Side-chain replacements in a nanobody against a KTSC domain-containing protein

The target, a KTSC domain-containing protein from Polaribacter atrinae: MKKKYLLIVILFLSFNTFSQKTKCEDLIKYAKEESFYNEEISSYELSESSWLKKVKAYHFRNNSTLIIAEIKLKNSYETKKYVFCGVSFDTWVIFKTSVNQHNTTYGERFHKYIFNNKCDCN

The starting nanobody: QVQLVESGGGLVQAGGSLRLSCAASRSDVNVLLIGWYRQAPGKQRELVADIAISGKIKYADSVKGRFTIARDNAKNTAYLQMNSLKPEDTAVYYCNAHLVSLSFQQLWGQGTQVTVSS

The predicted pose of the binder on its target:
Amino acid sequence: MKKKYLLIVILFLSFNTFSQKTKCEDLIKYAKEESFYNEEISSYELSESSWLKKVKAYHFRNNSTLIIAEIKLKNSYETKKYVFCGVSFDTWVIFKTSVNQHNTTYGERFHKYIFNNKCDCN
Amino acid sequence: QVQLVESGGGLVQAGGSLRLSCAASRSDVNVLLIGWYRQAPGKQRELVADIAISGKIKYADSVKGRFTIARDNAKNTAYLQMNSLKPEDTAVYYCNAHLVSLSFQQLWGQGTQVTVSS
């Protein structure tokens, strides 16, 4: 009786745990604690972009990168913070540099290499 | 072309010490993370210690207090001082580095045998 009841409770908790989305704040906390290196694209480097206002990257030992960007909302003076996952270190380097991408802006490269990689978080 | 040049290792009695070195073969690269992994026969490769360009260090729990990692950024070199060695530290130690020049590279050394006799 107790063992069967306990198994049912465990399955309930497991399903609820698996269905819950990770909070974006928890991903950011993880990145601050577990990354080996972080860097920010300076406001000077971003000054030509009308929409990309802040970019900070956290680099992990598995060659992945978590990116936090502040993006200007359409029809607003305010920015919103977005978190991007699944970006490789190599892709970050391509974004950060303009090698083989003459006359591109940070905004254009961000759209091309990073924008479609939003984390699945709340 | 960048390579990792490893030195140190060998046979030592339990309680003894060894020092490993690992250097990038070029000075014109940014070594963002450098350190050692180890692999004993029949086991998975595990992180021992690494040190980031920022100075941030990570140690495996099994080596904390006994091993010390340091880096010399001018020489693109890391050093692993291994004190109070135990037979369970016996493994092949692989240098690993994350570096950037024109592109990102993750490099592995050829490995260095460390054998600790009881």

Numbering is sequential along each chain, with no antibody scheme. At the start, the binder's Leu33 and Ile53 rest on target strand residues Phe36 and Tyr37, its Asp50 forms a salt bridge with target loop residue Arg61, and CDR3 reaches target Asn63 and the helical Phe89. All structures and binding effects here, however plausible, are computed rather than measured.

With H98Y + V100I + F104Y + Q106E, the binder is predicted to grip the target worse. These CDR3 replacements disturb His98's hydrogen bond to target Asn63 and the packing of Val100 and Phe104 on target Phe89. No reliable pose emerges, so the culprit is unclear.

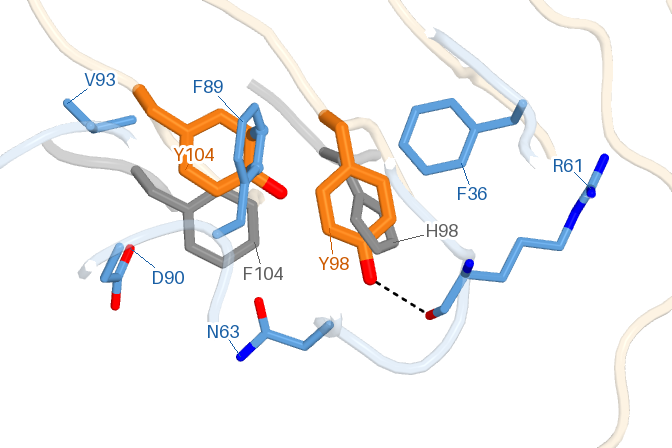
F104Y and H98Y near target Asn63 and Phe89, with old side chains gray, new ones orange and target residues blue. Dashes in these pictures mark polar contacts in a single prediction; the text follows the consensus of the predictions, so the two can differ.

The S54D + K56G + F104H + Q106Y combination enhances predicted affinity and becomes the working design. Unlike the glutamine, Tyr106 packs on target Asn63 and hydrogen-bonds to the Arg61 backbone, while its own backbone bonds to target Asp90. The pose shifts: binder positions 56 and 104 lose their contacts, and Lys58 loses its salt bridge to target Glu34. Tyr106 plausibly compensates, though it is not isolated.

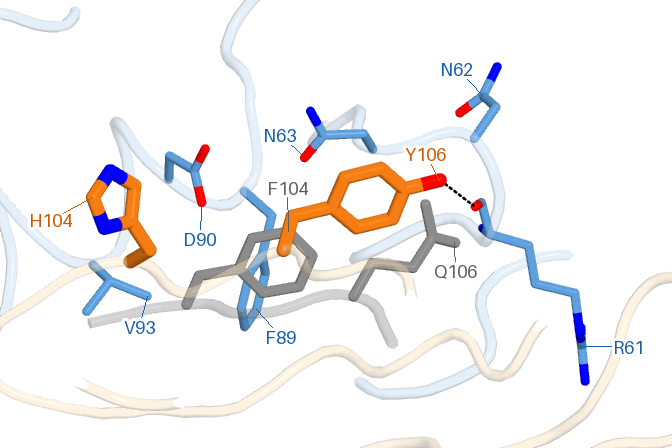
F104H and Q106Y near target Arg61, Asn63 and Asp90.

The binder with L32F + K58Y + H98N + Y106S should, by prediction, bind far less avidly than the working design. Its placement is uncertain. His98 had been packing on target Phe36, Arg61 and Phe89, and shrinking both it and Tyr106 probably removes useful surface.

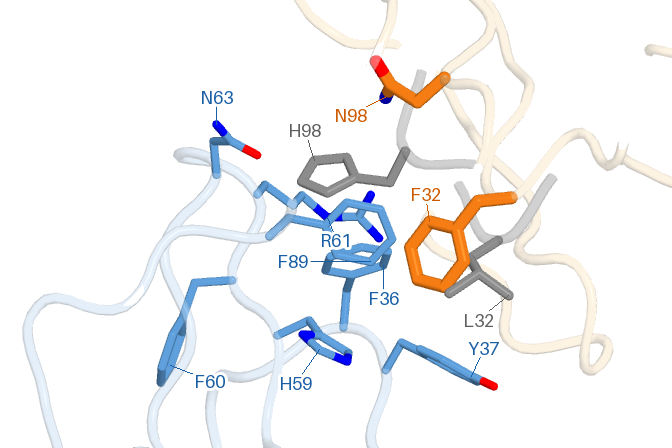
L32F and H98N near target Phe36, Tyr37 and Phe89.

For this binder, D50E + Y106K greatly hinders predicted binding, leaving no dependable pose. Glutamate keeps the charge but may be too long for the salt bridge to target Arg61, while lysine trades a ring for a positive charge near that same arginine.

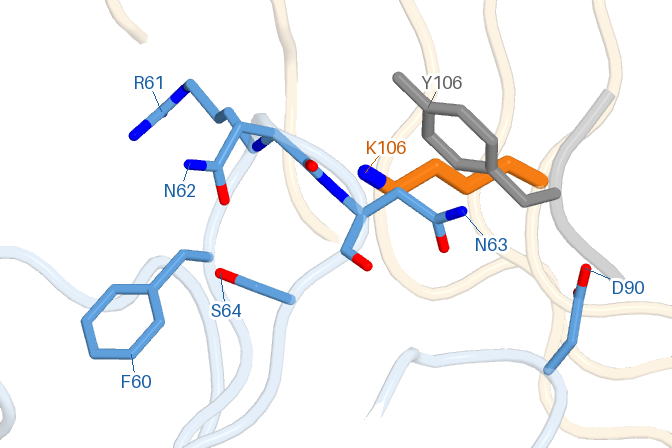
Y106K, overlaid on the earlier pose, near target Arg61 and Asn63.

When L99D + Y106V is introduced, predicted binding declines sharply and the pose is unresolved. Leu99 only grazed target Phe89, but aspartate puts a charge near that hydrophobic ring, and valine lacks the reach and hydroxyl of Tyr106.

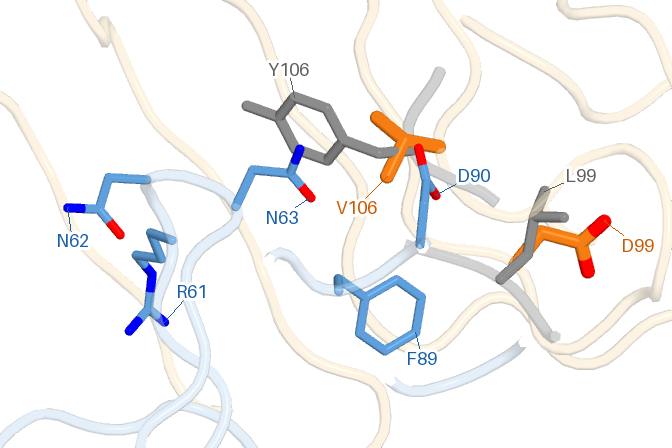
Y106V and L99D near target Asn63 and Phe89.

With L99P + V100I, the modelled grip is far worse, and no trustworthy complex forms. Proline may distort CDR3, or isoleucine may crowd the spot where Val100 meets target Val93.

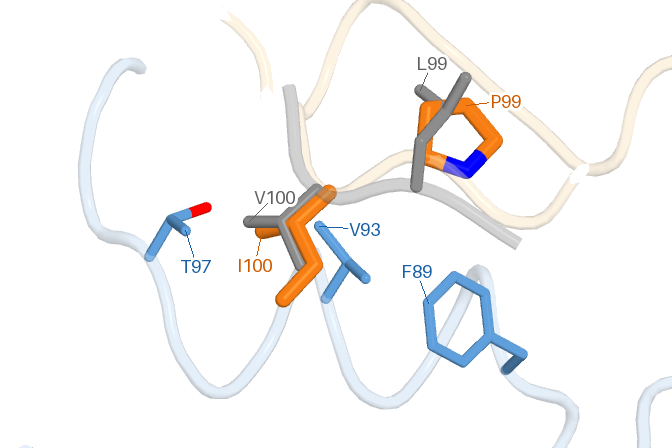
V100I and L99P near target Phe89 and Val93.

The H104G + Y106Q pair reduces predicted affinity, again without a settled pose. His104 had no lasting contact to lose, so suspicion falls on giving up Tyr106's interactions with target Arg61 and Asn63.

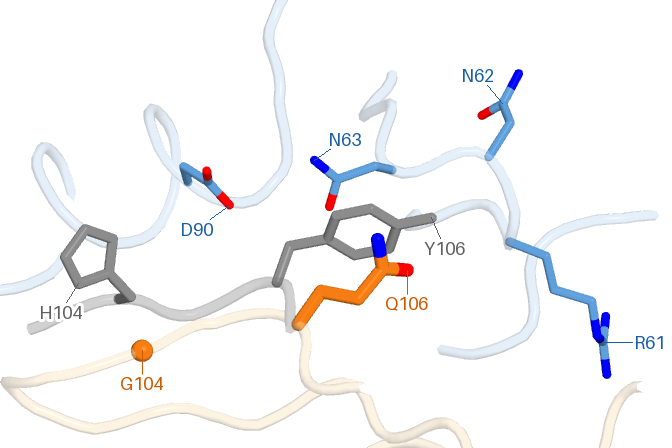
Y106Q and H104G near target Arg61, Asn63 and Asp90.

The binder with H104G + Q105T is expected to bind far more avidly, and it becomes the working design. Thr105 keeps the glutamine's packing on target Phe89 and Val93, and now packs on Asp90 and hydrogen-bonds to it, as suits a short hydroxyl beside a carboxylate. Gly104 makes no stable contact, while Val100 leaves target Val93 and Tyr106 loses its bond to Arg61. The previous variant shared Gly104, so the gap between them comes from positions 105 and 106.

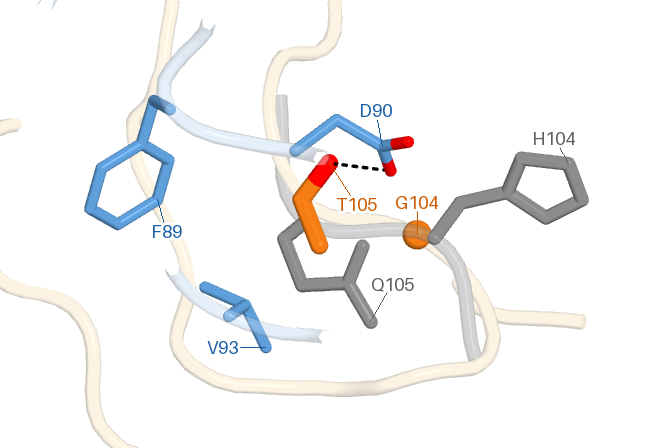
Q105T and H104G near target Phe89, Asp90 and Val93.

For this binder, L33M + D50Q + I53M + N96E is predicted to hinder binding severely. No clear pose is found. Glutamine cannot supply Asp50's salt bridge to target Arg61, and flexible methionines may fit target Phe36 and Tyr37 less snugly than the branched originals.

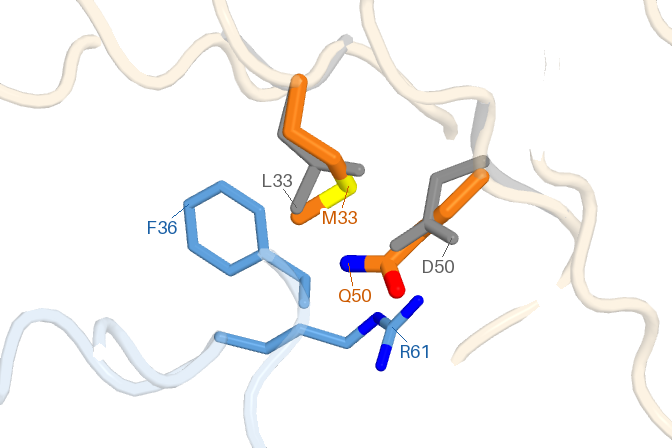
L33M and D50Q, overlaid on the earlier pose, near target Phe36 and Arg61.

When H98L + L99D is introduced, computed binding falls steeply, with no credible placement. Leucine removes the ring lying against target Phe36, Arg61 and Phe89, though Asp99, shared with an earlier losing variant, could equally be responsible.

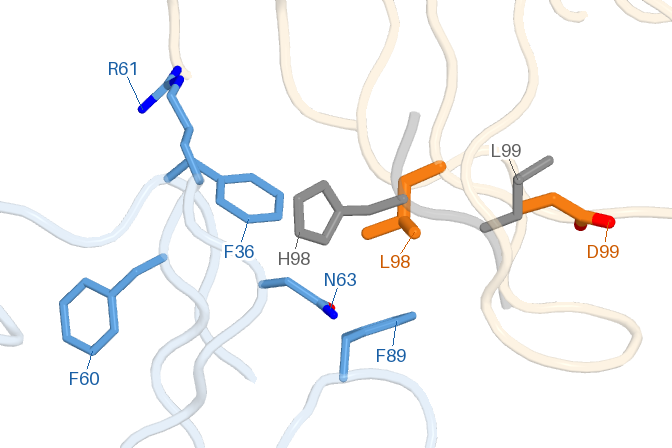
H98L and L99D near target Phe36, Arg61 and Phe89.

With L32F + Y106M, the predicted grip is much worse. Phe32, in CDR1, packs on target Tyr37 and Phe89 as leucine did, gaining no partner, while Met106 only brushes target Asn63. Binder residues Asp50, His98 and Thr105 also lose some packing, suggesting a generally looser fit.

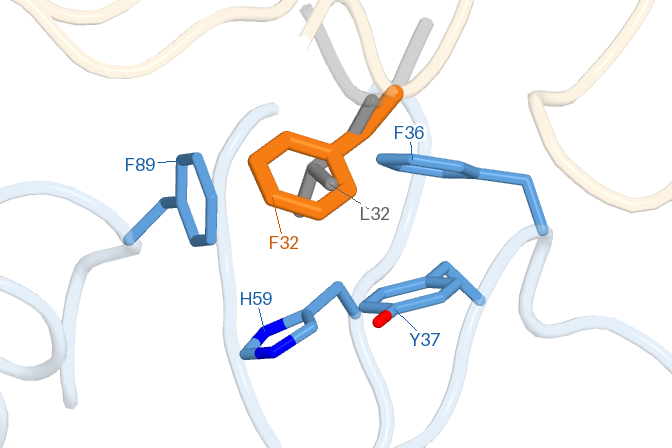
L32F near target Tyr37 and Phe89.

The L32Y + H98Y + L99I + Y106H combination enhances predicted affinity and is carried forward. Tyr32 extends its packing to target Glu39 and His59 and hydrogen-bonds to Glu39, which phenylalanine cannot do. Tyr98 keeps the histidine's packing partners, adds target Asn63, and bonds to the backbone of Arg61 and Asn63. His106 still packs on Asn63, while Ile99 remains peripheral. H98Y also appeared in the first, weaker variant, so its value may depend on its neighbors.

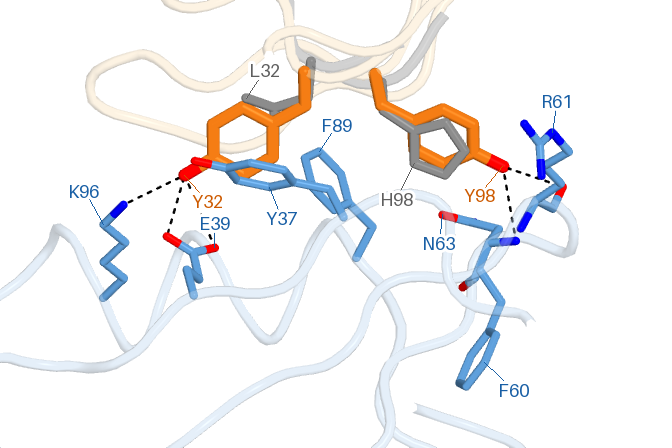
H98Y and L32Y near target Glu39, Arg61, Asn63 and Phe89.

The binder with Y32F + Y98V + S101H + L102Q should bind far less avidly in the model. Phe32 loses target Glu39 and His59, Val98 retains only target Phe89, and His101 and Gln102 add almost nothing. This supports the value of the two tyrosines without separating them.

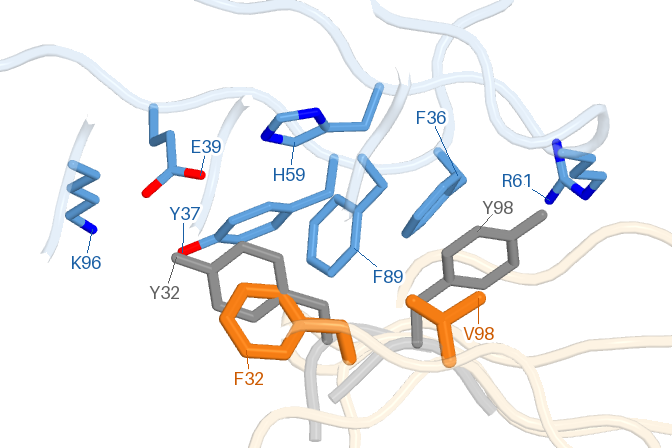
Y32F and Y98V near target Glu39, Arg61 and Phe89.

For this binder, L102G + T105L helps predicted binding, giving a new working design. Leu102 had no consistent contact, whereas the Gly102 backbone hydrogen-bonds to target Thr97, and the Gly104 backbone now bonds to target Asp90. Glycine probably lets the loop settle closer to the helix. Thr105 was by now only skimming the target, as Leu105 does.

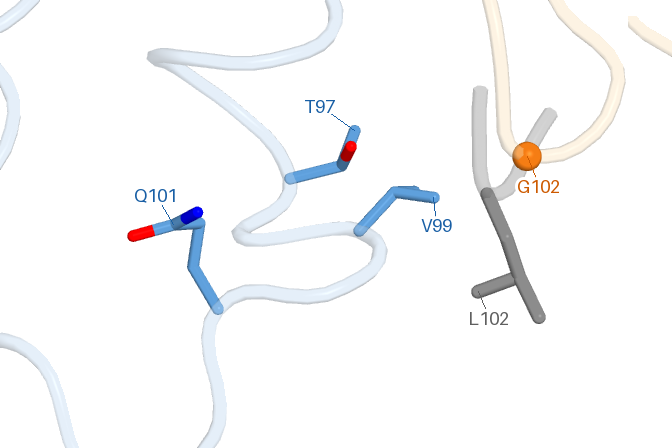
L102G near target Thr97 and Val99.

When L33I + G104W is introduced, predicted binding declines heavily and the pose becomes uncertain. Tryptophan may block the backbone's approach to target Asp90, and isoleucine may alter the fit on target Phe36.

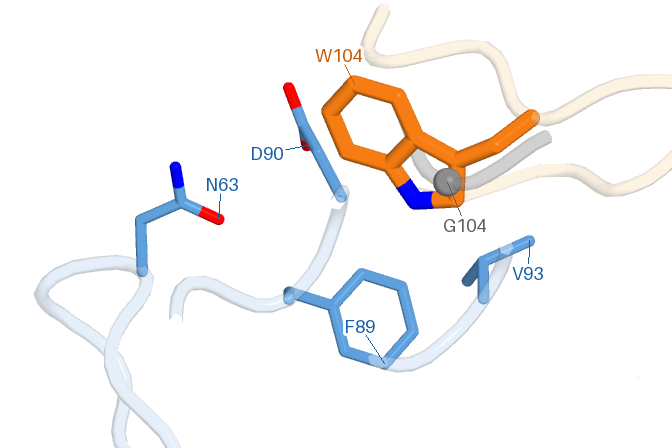
G104W near target Phe89, Asp90 and Val93.

With D50E + D54G + Y98H + L105D, the computed grip is far worse, with no convincing pose. The replacements lengthen the partner of target Arg61, remove Asp54's packing on target Tyr37, give up Tyr98's hydroxyl and put an acid near target Asp90. Any of these could contribute.

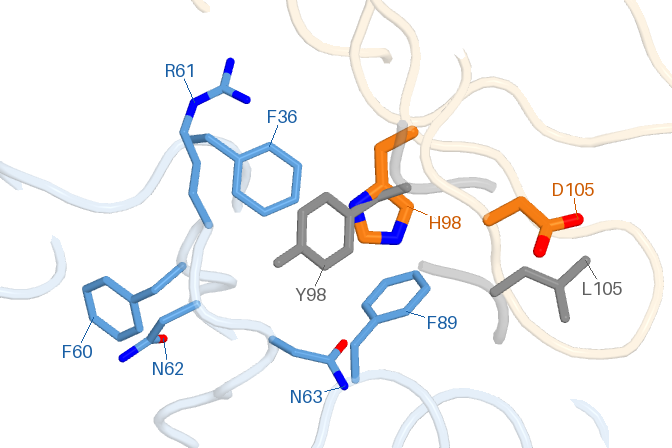
Y98H and L105D near target Arg61, Asn63 and Phe89.

The best design overall is the one completed by L102G + T105L, predicted to bind far better than the start and with a confidently modelled interface: QVQLVESGGGLVQAGGSLRLSCAASRSDVNVYLIGWYRQAPGKQRELVADIAIDGGIKYADSVKGRFTIARDNAKNTAYLQMNSLKPEDTAVYYCNAYIVSGSGLHLWGQGTQVTVSS

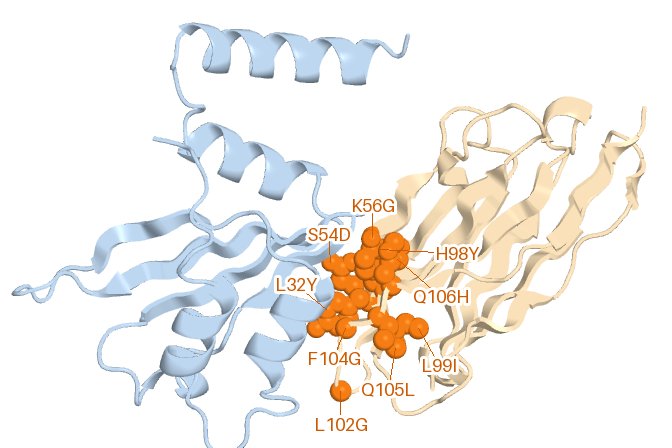
The final complex, with target pale blue, binder pale orange and side chains that differ from the start as orange spheres.

The predictions favor tyrosines at binder positions 32 and 98, which pair aromatic packing around target Phe89 with hydrogen bonds to Glu39 and the Arg61 and Asn63 backbone. They favor Asp50 opposite target Arg61, branched Leu33 and Ile53 on target Phe36 and Tyr37, and Val100 against target Phe89 and Val93. Glycines at 102 and 104 appear to let the binder's backbone reach target Thr97 and Asp90, and position 106 does best with tyrosine or histidine beside target Asn63.

They disfavor lengthening or neutralizing Asp50, removing the ring at 98 or 106, aspartate or proline at 99, and tryptophan at 104. Since every variant combines replacements, each of these preferences is an inference.